A nanobody against a Clostridium DUF3783 domain

The target is a DUF3783 domain-containing protein from Clostridium, and the binder is a nanobody of 119 residues. All structures and binding effects described here are computational predictions, with no experimental measurement behind them.

Target sequence: MNSSKNILVYGVEPSKILFLNSFFSKNRLPSCNCIDDSMENMIMSDILKDASKNTKCSSSKQSIIIFNNLSQVEMSTAIALIKKVLKPKPIFASITPNSITWTFAQLKEELINEKKFFEGK

Starting design: QVQLQESGGGLVQSGGSLRLSCAASRNDLSWLDMGWYRQAPGNQRELVASIDILGDIEYVDSVKGRFTISRDIAENTVYLQMNSLNPEDTAVYYCKGEVFLVRRLLDYWGKGTQVTVSS

Modelled complex:
């Protein structure tokens, strides 16, 4: 359905977004699309349909990067660039046939809980 | 199955050279990092050299100027040219690769290749 390539960014301060977008442009990657807590009840497929919609980013204790329709090379390149800019590293995820049908709140909760489980908490 | 296979180890005299190779079994994966670690008896495994998908390289101080890491992205192969070897370089050398799969950064390790430097 949605064939565009997206990098959704949650919890990252605006100055870092501008820096990431400069790196992404030089590497033929899409610009960041910010998502925030006002979008919690939106289904991920709807968020991705309106990815050109400008929304503000704000810092959070846990940042999250969500890839849509990027190749393995594109995701690996983006992750390498993001790791140079964001400390500590964010949670990385790609959209799946299951998660595309979830709300952002559901996806965010799943990602945070999964991180806690694998970090032994 | 994802596998990393080292080759090129062996016995060499002090001052000599060896070239290690590590080939990945899967060509459809794009590795973020590939690199070399080593472990001498009684020691922890330590980084020797790494190169990321952007071409950024890191070396441990003890090998700078003597070892050169390079990578063939198309062949999913990483190389370590080791010059001016000394007995303190004796170790099992392991290839490591990092890859992103869906929601996880995963590390894969080779089985290791022995490098022995005689005085």
């Amino acid at each position: 359905m949605n064939s565009s390539k997206n990098i959704l960014v949650y919890g990252v301060e605006p100055s870092k977004i501008l820096f990431l977008n400069s790196f992404f442009s030089k590497n033929r990657l899409p610009s960041c699309n910010c998502i925030d807590d006002s979008m919690e009840n939106m289904i991920m497929s709807d968020i991705l349909k309106d990815a050109s919609k400008n929304t503000k980013c704000s810092s959070s204790k846990q940042s999250i990067i969500i890839f849509n329709n990027l190749s393995q090379v594109e995701m690996s390149t983006a992750i390498a660039l993001i790791k140079k800019v964001l400390k500590p590293k964010p949670i990385f995820a790609s959209i799946t046939p299951n998660s595309i049908t979830w709300t952002f709140a559901q996806l965010k909760e799943e990602l945070i809980n999964e991180k806690k489980f694998f970090e032994g908490k | 199955q994802v596998q990393l296979q080292e080759s090129g180890g062996g016995l060499v005299q002090s001052g000599g050279s060896l070239r290690l190779s590590c080939a990945a079994s899967r060509n459809d994966l794009s590795w973020l990092d590939m690199g070399w670690y080593r472990q001498a008896p009684g020691n922890q495994r330590e980084l020797v050299a790494s190169i990321d998908i952007l071409g950024d390289i890191e070396y441990v101080d003890s090998v700078k100027g003597r070892f050169t890491i390079s990578r063939d992205i198309a062949e999913n192969t990483v190389y370590l040219q080791m010059n001016s070897l000394n007995p303190e370089d004796t170790a099992v050398y392991y290839c490591k690769g990092e890859v992103f799969l869906v929601r996880r950064l995963l590390d894969y390790w080779g089985k290791g290749t022995q490098v022995t430097v005689s005085s």

Residues are numbered sequentially along each chain, without an antibody numbering scheme.

The starting design engages the target with all three CDR loops. In CDR1, S30 rests on target Q72 and V73 and makes a backbone hydrogen bond with target S76, while L32 lies against target S76 and I79. In CDR2, I53 touches target S76, L54 covers target A80, L81 and K84, and D52 and D56 form salt bridges with that lysine.

In CDR3, E98 pairs with target K83, F100 sits among target F67, M75, I79, F92 and A93, and V102 bonds backbone to backbone with target S94. R103 lies along target A93 and L111 and pairs with target E110 and E114. R104 meets target F118, and L105 meets target I79 and K89.

Each step edits the working design, the best so far, and is judged against it. Edits are carried forward only when the variant comes out ahead.

1. S30→R in CDR1 and I53→V in CDR2 together come out behind in the prediction. V53 still touches target S76, but R30 finds no stable contact where serine met target Q72, V73 and S76. Binder W31 picks up Q72 and S76, while L32 loses its hold on the target. A long, charged side chain may fit poorly here, though this step cannot separate the edits.

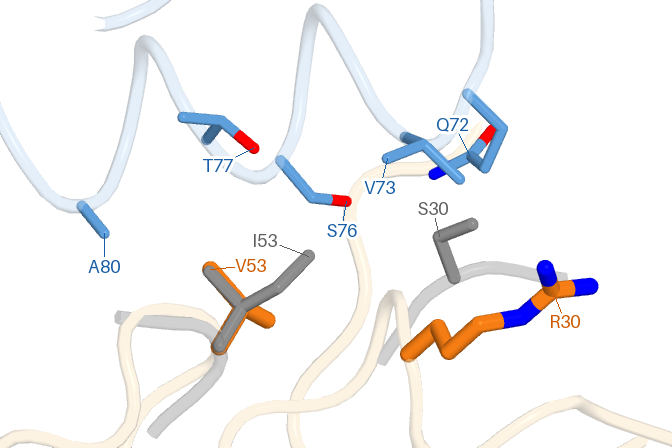
S30→R and I53→V near target Q72, V73, S76, T77 and A80, with old side chains in gray, new ones in orange and target residues in blue. These views use one predicted model apiece and draw its polar contacts as dashes; some don't hold up in repeat predictions, and the text doesn't count them.

2. With S30→T and L32→W, both in CDR1, the variant comes out behind in the prediction. Neither new residue holds the target steadily, and binder V102 loses its backbone pairing with target S94. Tryptophan may be too bulky for leucine's place against target S76 and I79, but either edit could be responsible.

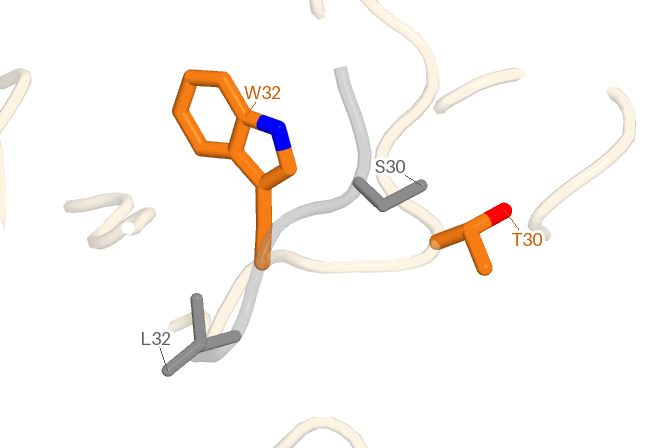
S30→T and L32→W, with the old binder laid onto the new pose and no target residue near enough to draw.

3. F100→L in CDR3 comes out far behind in the prediction. The variant cannot be placed reliably on the target, so its contacts are unknown. Phenylalanine spans target F67, M75, I79, F92 and A93. Leucine is also hydrophobic, which suggests that the size and flat shape of the ring matter.

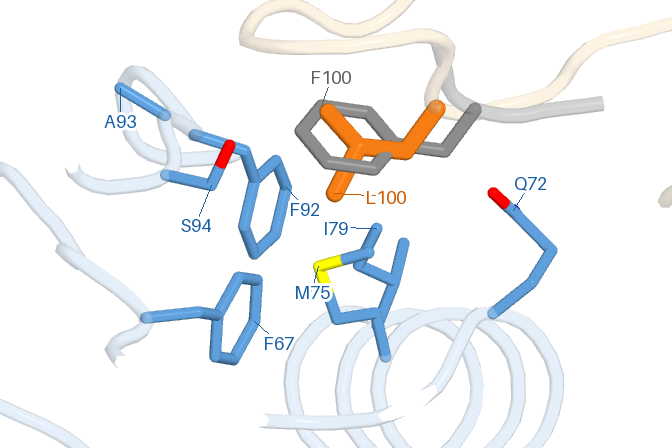
F100→L with target F67, Q72, M75, I79, F92, A93 and S94.

4. The CDR3 pair F100→Q and R104→H also comes out far behind in the prediction, with no dependable binding mode. Glutamine offers a polar amide to the nonpolar patch around target M75 and F92, and histidine shortens the side chain that reached target F118. Given step 3, losing the phenylalanine could be explanation enough.

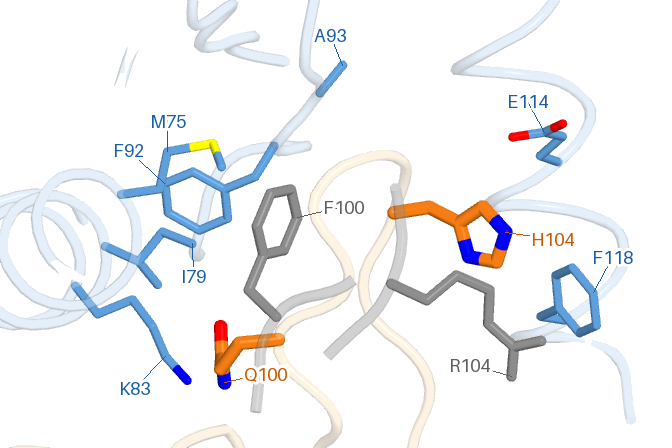
F100→Q and R104→H with target M75, I79, K83, F92, A93, E114 and F118.

5. After D28→Y in CDR1, the design comes out behind in the prediction. Aspartate only grazes target Q72, and the larger tyrosine gains no lasting contact. Farther away, binder R103 loses its packing against target L111. The local contacts do little to explain the setback.

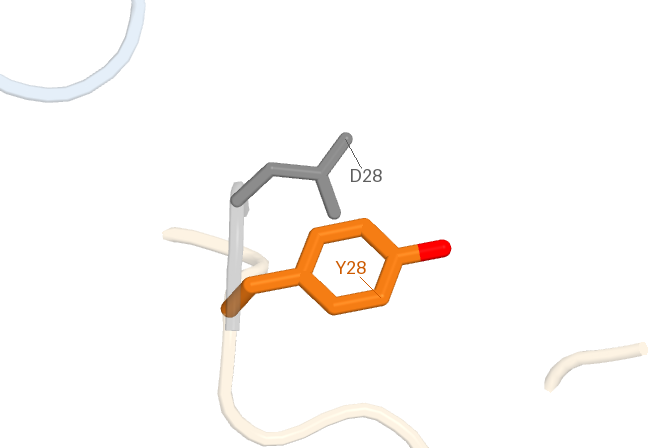
D28→Y, with no target residue near enough to draw.

6. I53→V alone comes out ahead in the prediction and enters the working design. Valine, one carbon smaller, keeps the contact with target S76. Binder S30 gains a hydrogen bond to the backbone of target Q72 and gives up V73, while the backbone hydrogen bond with target S76 passes from S30 to W31. Binder F100 loses its bond with Q72. The smaller side chain may let CDR1 settle differently, and the result points to arginine as the liability in step 1.

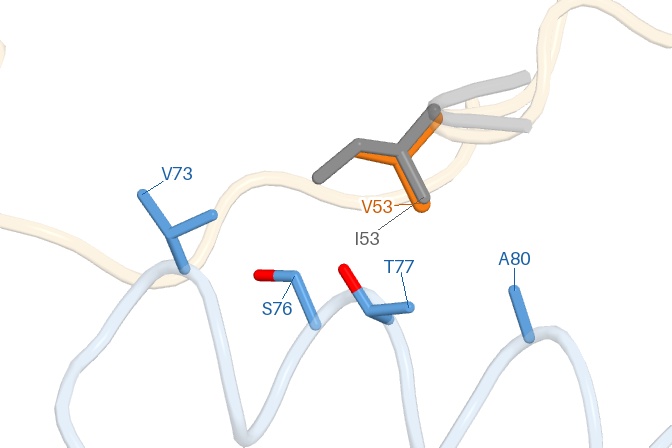
I53→V with target V73, S76, T77 and A80.

7. L106→R in CDR3 comes out behind in the prediction. Neither side chain makes a stable contact with the target, yet the loop's contacts shift. Binder E98 gains a salt bridge with target K89, but F100 loses target F67, V102 loses its backbone pairing with target S94, and R103 loses target L111. Leucine may help support the loop's shape.

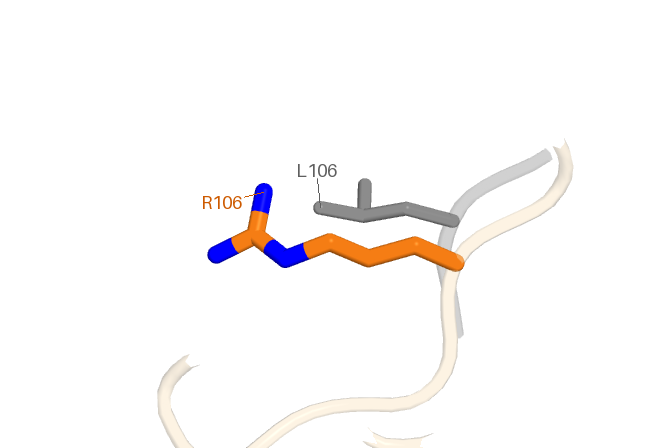
L106→R, with no target residue near enough to draw.

8. F100→L, now in the presence of V53, comes out far behind in the prediction. Again no trustworthy pose emerges. The CDR2 change evidently cannot make up for removing the ring from the patch around target F67 and F92.

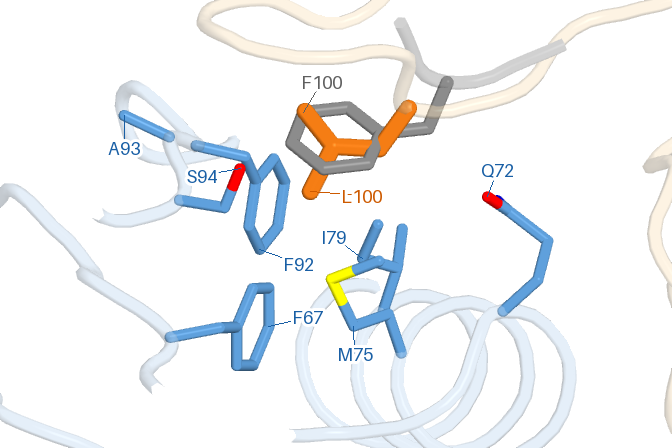
F100→L in the V53 design, with target F67, Q72, M75, I79, F92, A93 and S94.

9. Combining V53→I in CDR2 with L101→G in CDR3 gives a variant that comes out far behind in the prediction. Isoleucine still touches target S76, and position 101 has no steady contact before or after. However, binder W31, L54 and V102 lose interactions with target S76, K84 and S94, respectively. The first edit undoes step 6, and glycine may add to the cost by loosening the backbone between F100 and V102.

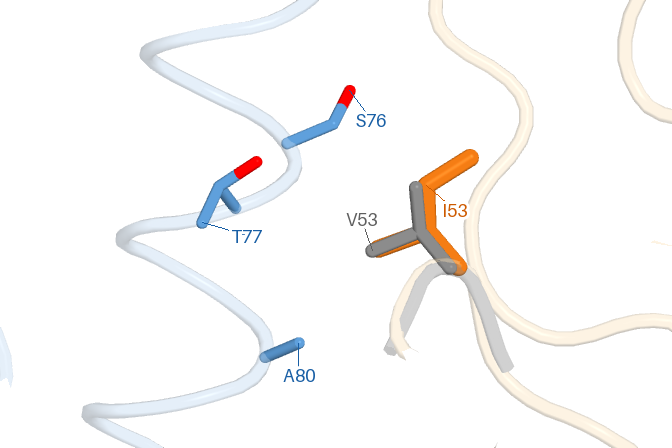
V53→I with target S76, T77 and A80.

10. L54→Y in CDR2 comes out far behind in the prediction, and the position of the binder becomes uncertain. Leucine fits against target A80, L81 and K84, a helical surface of mostly nonpolar carbon. A long, rigid ring tipped with a hydroxyl probably does not fit the same space.

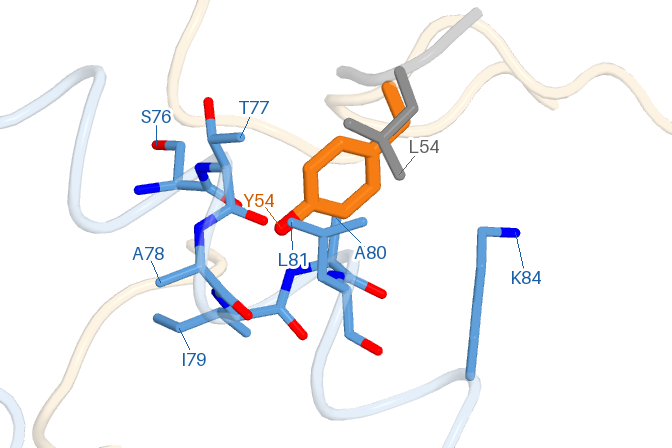
L54→Y, with the variant laid onto the earlier design's pose, beside target S76 through L81 and K84.

11. With D56→N in CDR2 and F100→E in CDR3, the design comes out far behind in the prediction. No reliable pose is found. Asparagine removes a charge that paired with target K84, while glutamate presents one to the hydrophobic patch around target M75 and F92. The latter is likely sufficient, so little is learned about position 56.

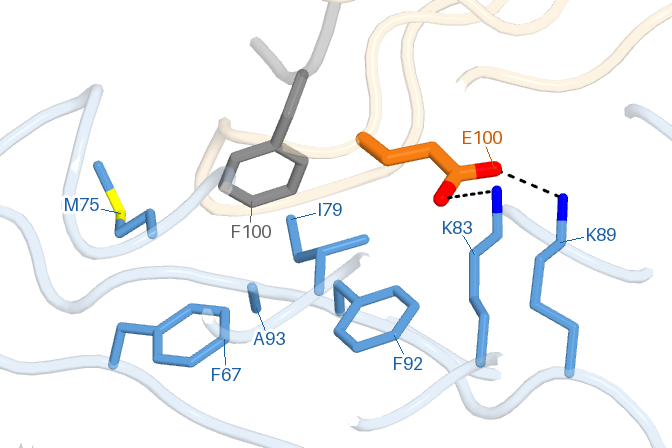
F100→E with target F67, M75, I79, K83, K89, F92 and A93.

12. L54→I in CDR2 and R104→Y in CDR3 together come out far behind in the prediction. Isoleucine retains target A80 and K84 but misses L81, perhaps because it branches closer to the backbone. Tyrosine rests on target F118, as arginine did. These modest changes explain neither the size of the drop nor which edit causes it.

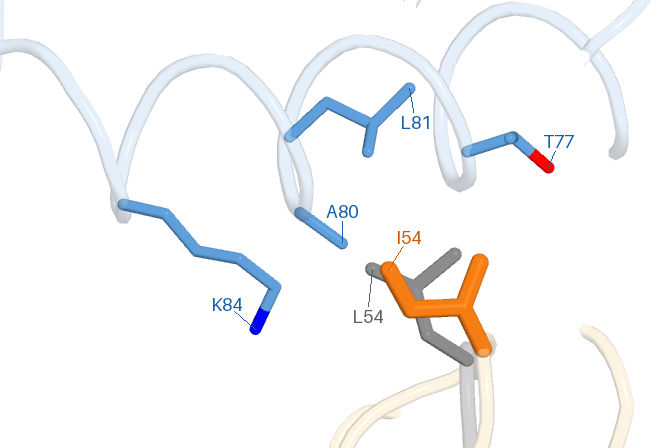
L54→I with target T77, A80, L81 and K84.

13. On its own, S30→D in CDR1 comes out far behind in the prediction. Serine packs against target Q72 and hydrogen-bonds with it, whereas aspartate merely brushes target V73. Binder F100 regains its backbone hydrogen bond with Q72, to no avail. As with arginine, a charged group seems hard to accommodate this close to the helix.

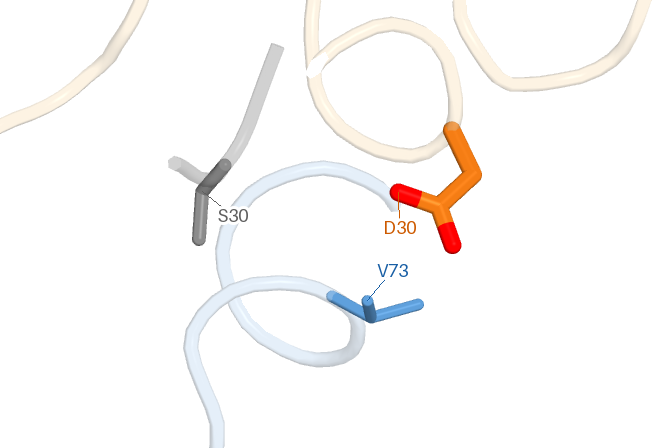
S30→D near target V73, with the old binder laid onto the new pose.

14. The pair S30→A in CDR1 and D56→Q in CDR2 comes out behind in the prediction. Alanine still touches target Q72 but loses serine's hydrogen bonds. Glutamine reaches target K84 with a neutral hydrogen bond in place of a salt bridge. Each edit plausibly weakens a polar interaction, and their shares are unknown.

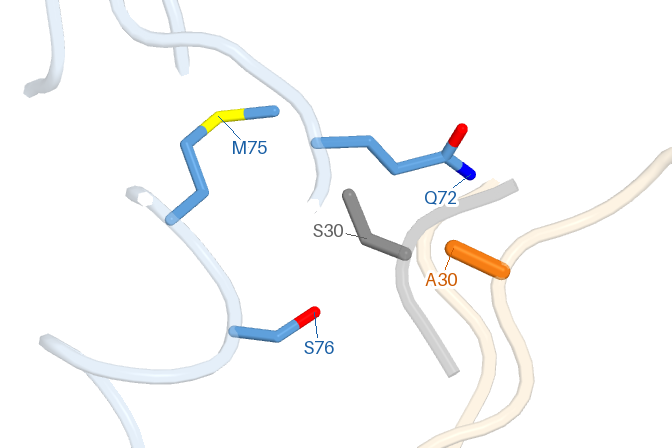
S30→A with target Q72, M75 and S76.

15. Following L32→S in CDR1, the variant comes out behind in the prediction. Serine hardly reaches target S76 and I79, where leucine packed. Binder L54 loses target K84, V102 loses its backbone pairing with target S94, and K96 approaches the like charge of target K89. New contacts, including a salt bridge from binder E98 to K89, do not compensate. Leucine's nonpolar bulk appears to help seat the binder.

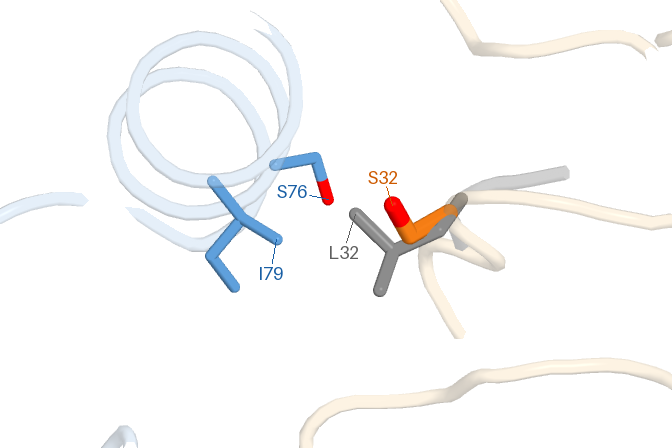
L32→S with target S76 and I79.

16. S30→T in CDR1 and L105→F in CDR3 come out ahead in the prediction, and both join the working design. Threonine, with its extra methyl, trades serine's hydrogen bonds to target Q72 for packing against Q72, M75 and S76. Binder W31 loses its bond with S76. Position 105, which by now touches only target K89, reaches target I79 and F92 as phenylalanine, extending the hydrophobic contact beside F100. Neither edit can be credited alone, but the result makes tryptophan the likelier problem in step 2.

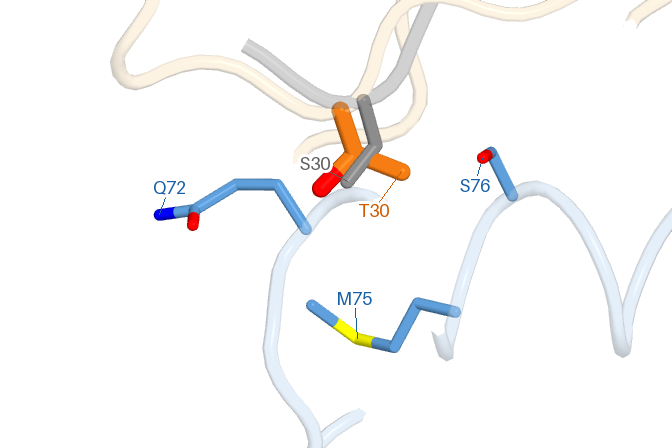
S30→T with target Q72, M75 and S76.

17. L32→S in CDR1 combined with R103→L in CDR3 comes out far behind in the prediction. Serine only skims target I79 and K83. Leucine keeps arginine's packing against target L111 and E114, but loses A93 and the salt bridges with E110 and E114. Serine was already unfavorable in step 15, and removing the positive charge probably deepens the loss.

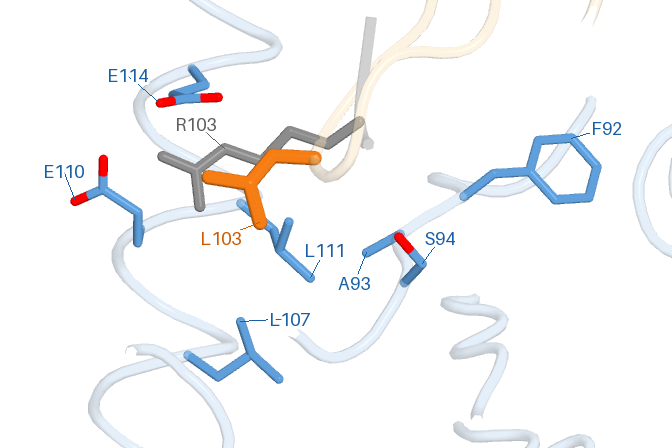
R103→L with target F92, A93, S94, L107, E110, L111 and E114.

18. V102→F in CDR3 comes out far behind in the prediction. The backbone hydrogen bond with target S94 disappears, and the ring finds no stable partner. Binder F100 also loses target F67, D28 loses its bond with target Q72, and T30 exchanges target M75 for V73. Valine favors an extended backbone and may position the loop against the target strand in a way that the bulkier residue cannot.

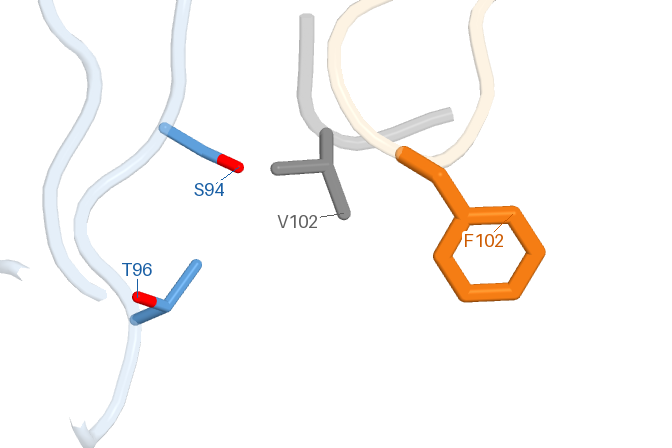
V102→F with target S94 and T96.

19. With L54→E and D56→L, both in CDR2, the design comes out far behind in the prediction. Its placement on the target is unresolved. Glutamate replaces the leucine covering target A80 and L81, while leucine replaces an aspartate paired with target K84. Net charge is unchanged, suggesting that the exact location of acidic and nonpolar groups matters.

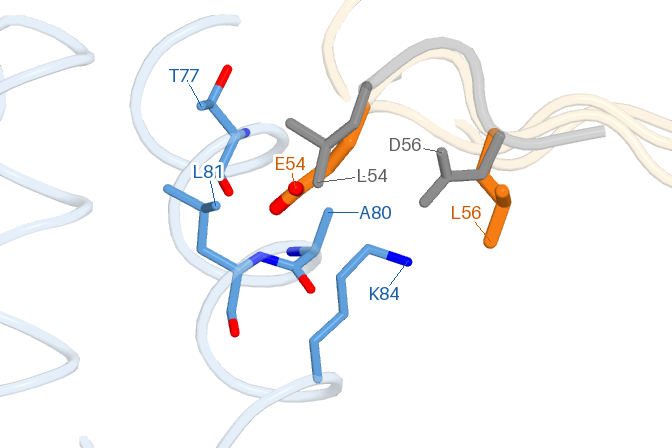
L54→E and D56→L, with the variant laid onto the earlier design's pose, beside target T77, A80, L81 and K84.

The best design is the one from step 16, carrying S30→T, I53→V and L105→F. It comes out far ahead of the start in the prediction, and its interface is modelled with confidence.

Final design: QVQLQESGGGLVQSGGSLRLSCAASRNDLTWLDMGWYRQAPGNQRELVASIDVLGDIEYVDSVKGRFTISRDIAENTVYLQMNSLNPEDTAVYYCKGEVFLVRRFLDYWGKGTQVTVSS

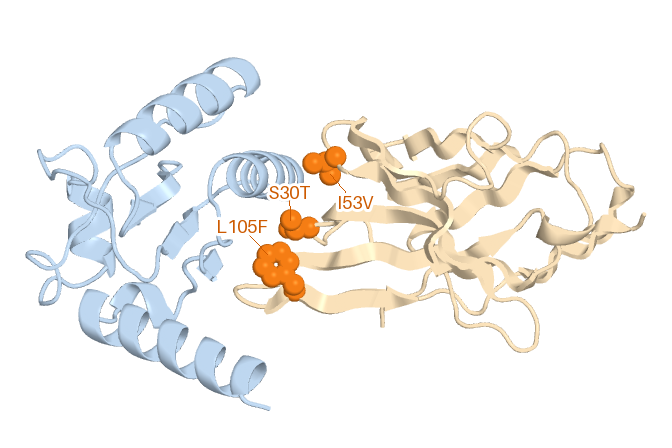
The final complex, with the target in pale blue, the binder in pale orange and side chains that differ from the start as orange spheres.

Against this target, the predictions favor an aromatic anchor held by a well-supported CDR3. Binder F100 covers target F67, M75, I79, F92 and A93, and the best design sets F105 beside it. V102 pairs its backbone with target S94. Binder L101 and L106 seem worth keeping for the loop's shape despite lacking steady contacts.

Along the target helix from Q72 to K84, they favor a small, neutral threonine or serine at binder position 30, valine at 53, and leucines at 32 and 54. Complementary charges complete the modelled interface, with binder D52 and D56 at target K84 and binder R103 at target E110 and E114, while binder R104 rests on target F118. None of these charged positions is tested alone, so their individual value is less certain.

The predictions argue against charge at binder position 30, a small polar residue at 32, bulky rings at 54 or 102 and probably 32, and giving up the phenylalanine at 100.